# Fitting a helical minibinder to a sheet and its loops

A binder for this site has to satisfy mixed chemistry. The target, a DUF3168 domain-containing protein, presents strands on which aromatic and aliphatic side chains lie among charged ones, bordered by loops rich in polar groups. Covering the greasy parts is usually favorable, but any polar group buried along the way needs a partner to replace the water it loses.

Target sequence: MDPQQEIFTELRARLLRLFPNSVYDGALPDASTPYPFLYLGESTADDDANKSAVFGEVTQSVHVWMADVKKRGTLSSMMLDVKKVARAINRTKNFQWQVSGIHQTILPDKTTKTPLLHGVVEMTFSFS

The starting binder, 69 residues long: SLLRRLIRRFERRGATFVAQMLERRLGDEDPSIDRLIEFLESNKEAFPEKSRELVDEVIEELEEERDRQ

Computed backbone of the complex, before any changes:
């Protein structure tokens, strides 16, 4: 099984349990989609043959959009939950996992009619 | 159109999130070159790091095209 697919599937399943009916992937959901919602962005996988204990890494992003710009604390709490979920993944069917890095940011999103807050959590998962 | 050509270019180069943001936010309008540049610059921090070099290349090309008009 492709490690990139295994970690994506596991992360998606765990996020859906925490945020029912609010997690999307593939095409961005249409404009009528209720806020807040999460979106699993694109991922990359890198095999690292130079390390004997780690077979590679998968980088996966999670985006969160919030309709009320005054709710920065709520957005931050949701992003913290994403990180906690990711850090709890230590095993999938064929691989062991550890989060080896996280980068996050919160940006205003003025590209819509009503301003939004846009959180991005970019996580690196090492597998072995 | 220019928008559609950019969307296809980002898709072909594996920058699928950038392509989808362009389609989702600008797909219903006929954006000017200035609008496209502003969109890419203002959202660049939300794009994956691996996509940012391509975004910069596209911005530079759009700026050159604008300067020729």
């Amino acid at each position: 099984m492709d490690p990139q697919q295994e970690i994506f599937t596991e992360l998606r399943a765990r996020l859906l349990r925490l945020f029912p009916n609010s997690v999307y992937d593939g095409a961005l959901p249409d404009a009528s989609t209720p806020y807040p919602f999460l979106y699993l962005g694109e991922s990359t996988a890198d095999d690292d043959a130079n390390k004997s204990a780690v077979f590679g890494e998968v980088t996966q992003s999670v985006h969160v959009w919030m309709a009320d710009v005054k709710k920065r604390g709520t957005l931050s709490s949701m992003m913290l939950d994403v990180k906690k979920v990711a850090r709890a993944i230590n095993r999938t069917k064929n691989f062991q996992w550890q989060v080896s890095g996280i980068h996050q940011t919160i940006l205003p999103d003025k590209t819509t009619k009503t301003p939004l807050l846009h959180g991005v959590v970019e996580m690196t998962f090492s597998f072995s | 159109s220019l928008l559609r050509r950019l969307i296809r270019r980002f898709e072909r180069r594996g920058a699928t999130f950038v392509a989808q943001m362009l389609e989702r936010r600008l797909g219903d309008e006929d954006p000017s070159i200035d609008r496209l540049i502003e969109f890419l610059e203002s959202n660049k921090e939300a794009f994956p790091e691996k996509s940012r070099e391509l975004v910069d290349e596209v911005i530079e090309e759009l700026e050159e095209e604008r300067d020729r008009q």

Every structure and outcome here is computed, and none comes from a laboratory measurement.

At the start, the binder's helix 2 lies across the target's Leu28, Tyr39, Glu42, His63 and Trp65 and reaches the loop around Asp109. Helix 3 meets the target's Leu107 and Thr111, while the following loop and helix 4 sit by its Glu42 and Thr44. Each candidate is made from the best design so far and compared with it.

## Helix 4 and the edge of the site

The first candidate carries D67A, which removes a charge from a helix 4 position that has no lasting contact with the target. Predicted binding is essentially unchanged, and the mutation is set aside. Ala67 makes no steady contact either, so the interface probably has little to gain or lose here.

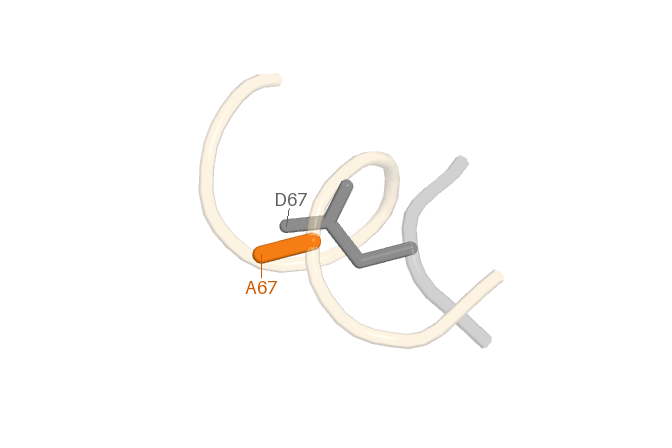
D67A, with no target residue near enough to draw; close-ups show the old side chain in gray, the new one in orange and target residues in blue. Only one of the repeated predictions is pictured each time, with dashes for its possible hydrogen bonds; the text follows the consensus of the predictions, so the two can differ.

Next, M21S and K50R arrive together. The binder's Met21, in helix 2, rests against the target's Leu28 and Trp65, and its Lys50 lies against the target's Thr44. The pair is expected neither to help nor to hurt, and is not kept. Ser21 only grazes Leu28, while Arg50 forms a salt bridge with the target's Glu42. A loss at one position may offset a gain at the other, or both changes may matter little.

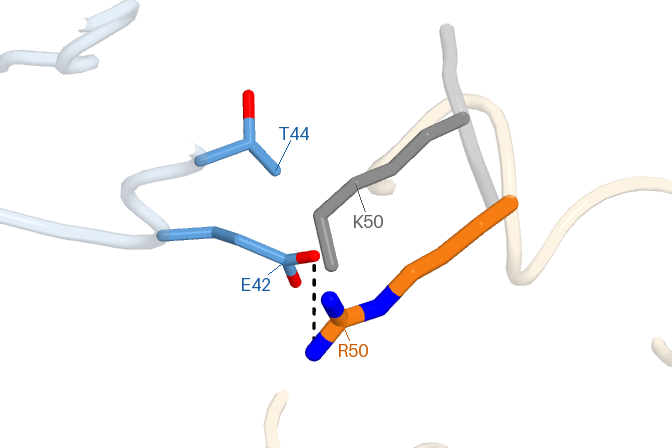
K50R beside the target's Glu42 and Thr44.

## Helix 2 and the target's flanking loops

R24F replaces a helix 2 arginine that leans on the target's Leu28 and hydrogen bonds to the backbone of Pro29 and Asp30. This candidate is a better predicted binder and becomes the best design so far. Phe24 gives up those hydrogen bonds but nestles against the target's Leu28, Phe37 and Trp65. A ring plausibly covers this hydrophobic patch better than a flexible, charged chain does.

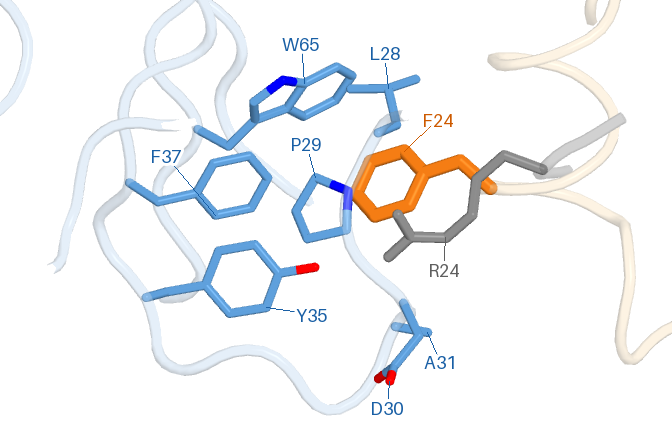
R24F among the target's Leu28, Pro29, Asp30, Phe37 and Trp65.

One position along, R25I changes an arginine that forms a salt bridge with the target's Asp109, hydrogen bonds to Thr112 and the backbone of Thr114, and lies against Trp65, Thr112 and Leu116. The mutation is expected to hurt, so Arg25 stays. Ile25 manages only a light touch on Leu116. A short, branched hydrocarbon presumably lacks both the reach and the polar tip that this loop calls for.

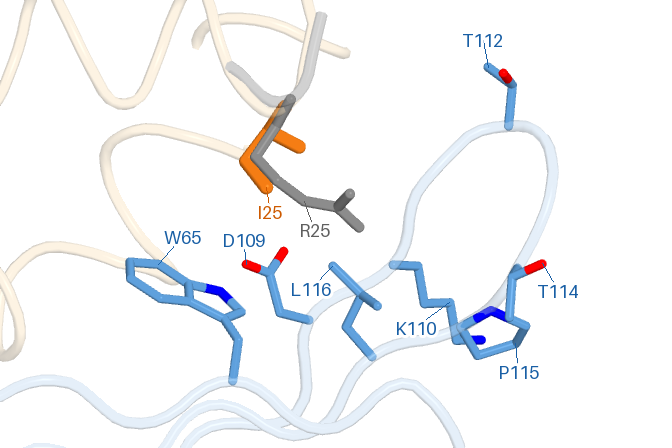
R25I with the target's Trp65, Asp109, Thr112, Thr114 and Leu116.

## Helix 3 and the binder's connecting loops

In helix 3, F39L alters a phenylalanine that covers the target's Thr111 and Thr112. The result is a poorer predicted binder, and it is dropped. Leu39 retains the contact with Thr111 alone, and the binder's Arg25 loses its hydrogen bond to Thr112. The broader ring may help hold this target loop where Arg25 can engage it.

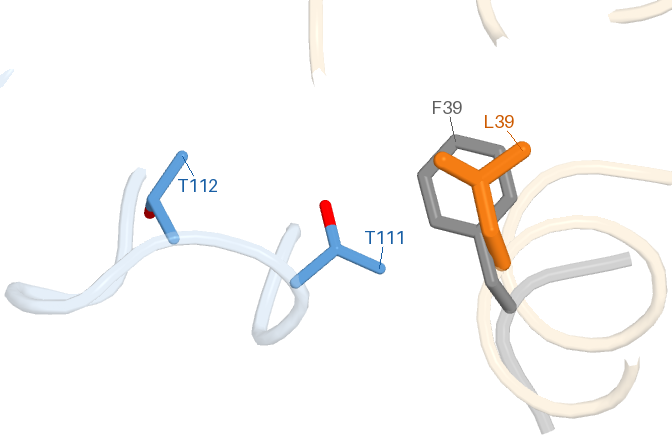
F39L next to the target's Thr111 and Thr112.

P48K puts a positive charge in the binder loop after helix 3, where proline rests on the target's Glu42. Predicted binding holds level, and the proline remains. Lys48 touches Glu42 and makes a backbone hydrogen bond with it, but forms no salt bridge, and the binder's Lys50 loses the one it had with that glutamate. One interaction seems to be traded for another.

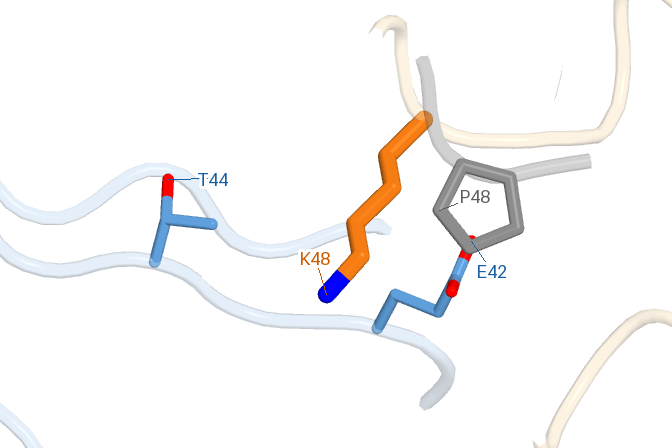
P48K near the target's Glu42 and Thr44.

In the binder loop after helix 2, E29Q neutralizes a glutamate that touches the target's Lys113 and hydrogen bonds to its backbone. The candidate is predicted to bind about as well as the best design so far and is not adopted. Gln29 settles against the target's Thr112 instead, which suggests that the Lys113 contact contributes little.

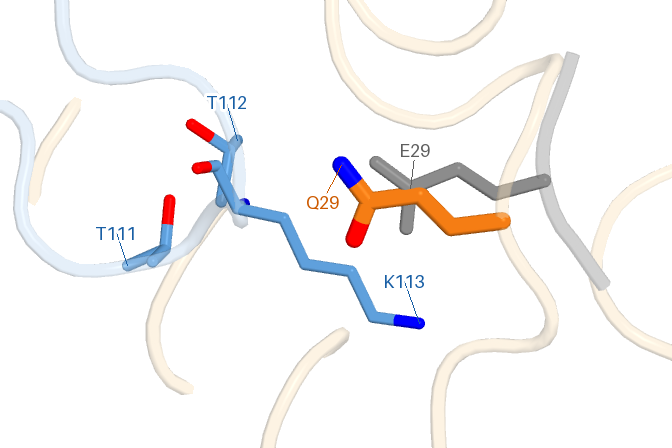
E29Q alongside the target's Thr111, Thr112 and Lys113.

P48A returns to the proline lying on the target's Glu42, this time with a small side chain. It makes no real difference to predicted binding and is left behind. Like lysine, Ala48 touches Glu42 and makes a backbone hydrogen bond with it, while the binder's Lys50 loses its salt bridge. With such different residues faring alike, side chain identity appears to matter little here.

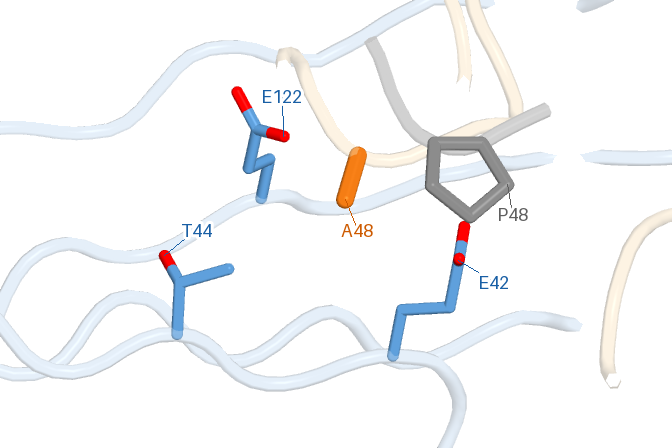
P48A with the target's Glu42, Thr44 and Glu122.

## Helices 2 and 3 across the sheet

Q20F and E45Y introduce aromatic rings on both helices. The binder's Gln20 hydrogen bonds to the target's Tyr39 and the backbone of Gly26, and touches Ala27 and Leu28; its Glu45 just brushes the target's Thr105 and Leu107. This candidate is predicted to bind more weakly, and neither mutation is retained. Phe20 contacts the target's Leu28, Pro29 and Tyr39 but cannot replace the glutamine's hydrogen bonds, and Tyr45 finds no steady partner. The lost polar bonds are a plausible cause, although the two effects cannot be separated.

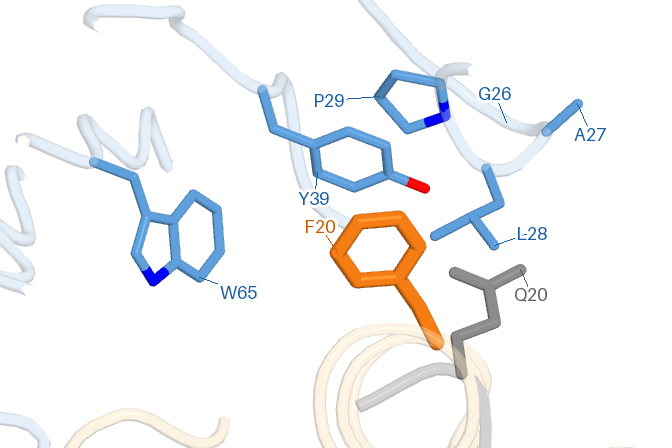
Q20F amid the target's Gly26, Ala27, Leu28, Pro29 and Tyr39.

Another pair is F17R and S42R. The binder's Phe17 sits on the target's Leu28, Tyr39 and His63, while its Ser42 lightly touches the target's Leu107 and Thr111. The outcome is a far poorer predicted binder, which is discarded. No reliable bound arrangement emerges, so the arginines' contacts are unknown. Placing a charge on the largely hydrophobic patch under Phe17 could be costly, but so could crowding at binder position 42.

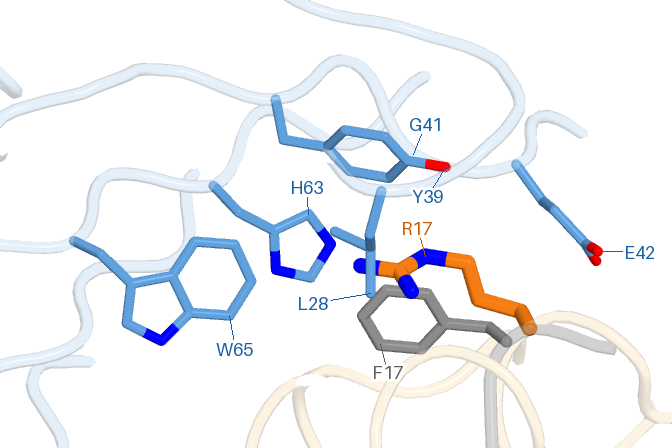
F17R shown with the target's Leu28, Tyr39, Glu42, His63 and Trp65.

N43Q lengthens a helix 3 asparagine that makes only glancing contact with the target's Thr111 and His118. The mutation is expected to help, and it joins Phe24 in the best design so far. Gln43 hydrogen bonds to the target's His118 and the backbone of Pro108, and lies against Asp109. The extra methylene probably brings the same amide chemistry within reach of its partners.

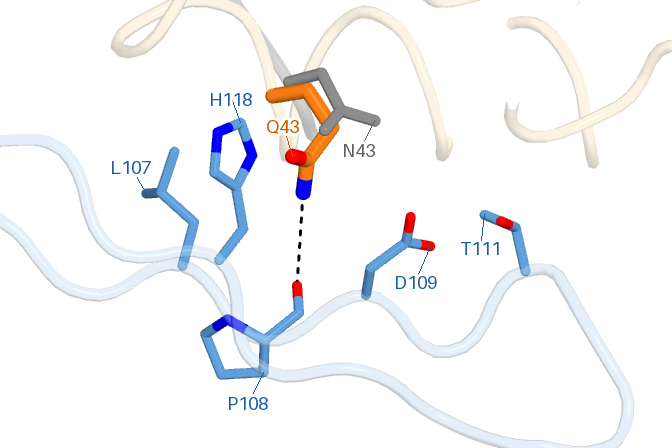
N43Q near the target's Pro108, Asp109, Thr111 and His118.

M21F sets a rigid ring where the binder's flexible methionine touches the target's Leu28, Trp65 and His118. This candidate is predicted to bind much more weakly, so Met21 is kept. Phe21 still meets Trp65 and His118 but loses Leu28. The binder's Gln43 also loses its hydrogen bonds, and its Phe39 leaves the target's Thr111. Since serine was tolerated here alongside K50R, the likely problem is excess bulk that displaces helix 3.

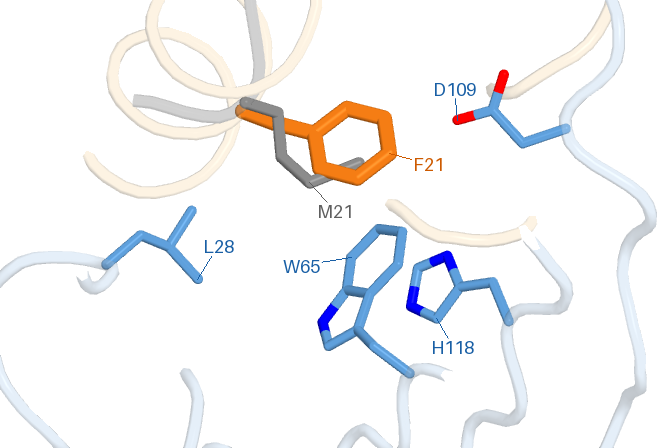
M21F beside the target's Leu28, Trp65, Asp109 and His118.

## Helix 2 at the loop margins

F24Y adds a hydroxyl to the binder ring that now contacts the target's Leu28, Tyr35, Phe37 and Trp65. The candidate is predicted to bind more tightly, and Tyr24 is carried forward. It leaves the target's aromatic residues, lies on Leu28 and Pro29, and hydrogen bonds to the backbone of Pro29. Tyrosine may combine the advantages of its predecessors, offering a ring like phenylalanine and a hydrogen bond donor like arginine.

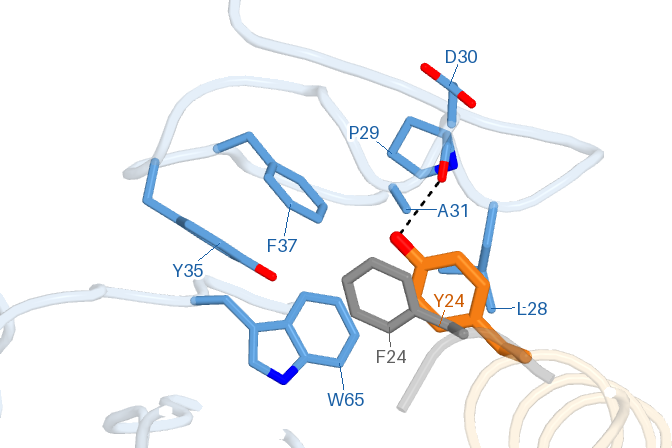
F24Y with the target's Leu28, Pro29, Tyr35, Phe37 and Trp65.

R25Q substitutes a neutral polar side chain for the binder arginine, which at this stage pairs with the target's Asp109, hydrogen bonds to Thr111 and rests on Thr111 and Thr112. The change is expected to hurt greatly and is rejected. The complex cannot be modelled with confidence, leaving the contacts of Gln25 unknown. Glutamine and isoleucine are both shorter than arginine and uncharged, so reach, positive charge or both probably matter.

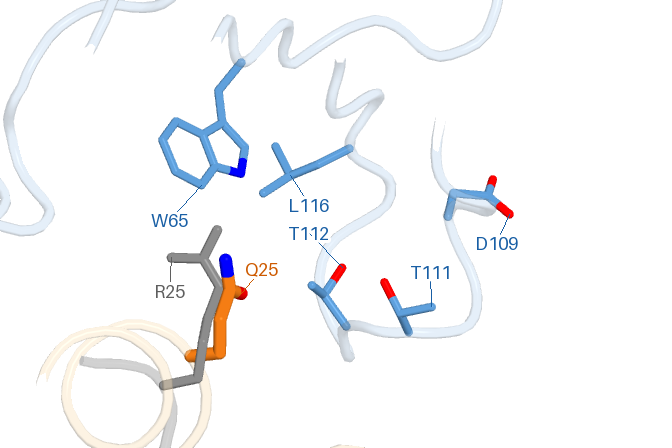
R25Q near the target's Asp109, Thr111, Thr112 and Leu116.

## Helix 3 beside the target's Leu107

E45D shortens the binder glutamate that skims the target's Thr105 and Leu107. Predicted binding stays about the same, and the mutation is passed over. Asp45 keeps the same charge and the same faint contacts, which likely explains the lack of effect.

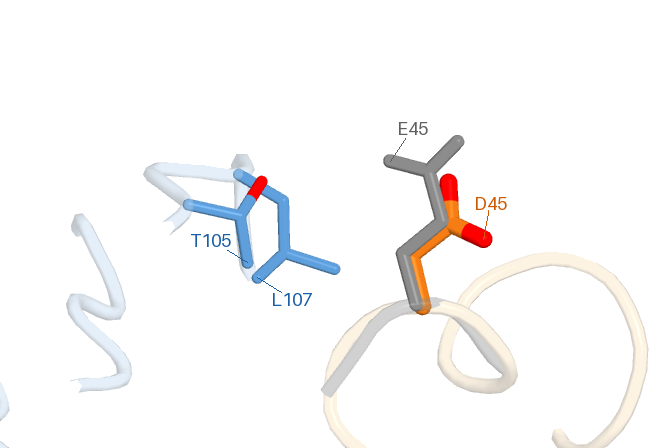
E45D by the target's Thr105 and Leu107.

E45L and A46G change that same glutamate together with the neighboring binder alanine, which lies against the target's Leu107. The combination is a better predicted binder, and both mutations are kept. Leu45 still only skims Thr105 and Leu107, while Gly46 lightly touches the target's His63, Leu107, His118 and Val120. Elsewhere, the binder's Thr16 gains contact with the target's Glu42, and its Gln43 engages the target's Asp109 and Pro108 backbone. Removing a methyl group might let the helix settle closer, and removing a charge might suit the surroundings. These light contacts do not clearly explain the gain, however, and neither mutation can be credited alone.

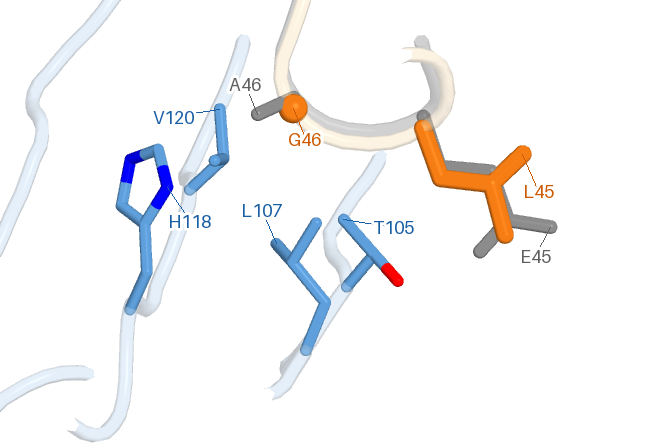
A46G and E45L facing the target's Thr105, Leu107, His118 and Val120.

## What this target wants from a binder

The best design overall differs from the start by R24Y, N43Q, E45L and A46G. It is a far better predicted binder than the starting design, and its interface is modelled with confidence.

Final sequence: SLLRRLIRRFERRGATFVAQMLEYRLGDEDPSIDRLIEFLESQKLGFPEKSRELVDEVIEELEEERDRQ

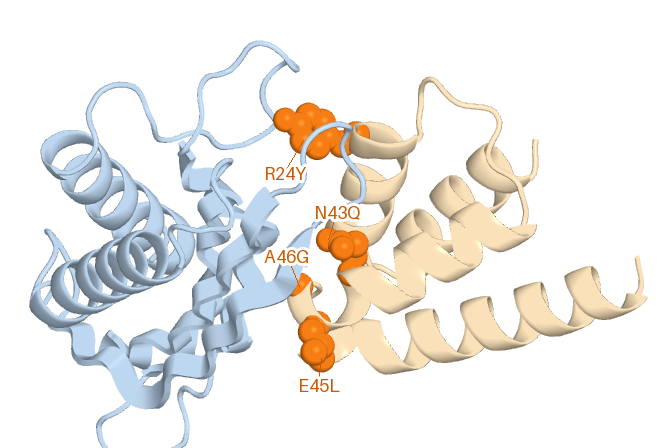
The whole final complex, with the target in pale blue, the binder in pale orange and side chains that differ from the start as orange spheres.

On binder helix 2, the predictions favor an aromatic residue at position 24, with tyrosine best among those tried, covering the target's Leu28 and Pro29 while bonding to the loop backbone. They favor a long, positive arginine at position 25, opposite the target's Asp109, and flexible methionine over phenylalanine at position 21, against the target's Trp65. The binder's Phe17, on the target's Tyr39 and His63, and Gln20, bonded to the target's Gly26 and Tyr39, also look worth preserving, though each was changed only as part of a pair.

On helix 3, the predictions favor phenylalanine over leucine at position 39, against the target's Thr111, and glutamine at position 43, long enough to reach the target's Pro108 backbone. Leucine at 45 and glycine at 46 are favored as a pair. Binder positions 29, 48 and 67 appear indifferent to the substitutions tried.

The changes the predictions disfavor most clearly are adding a bulky ring at binder position 21, replacing Arg25 with a shorter neutral residue, and placing arginines at binder positions 17 and 42 together.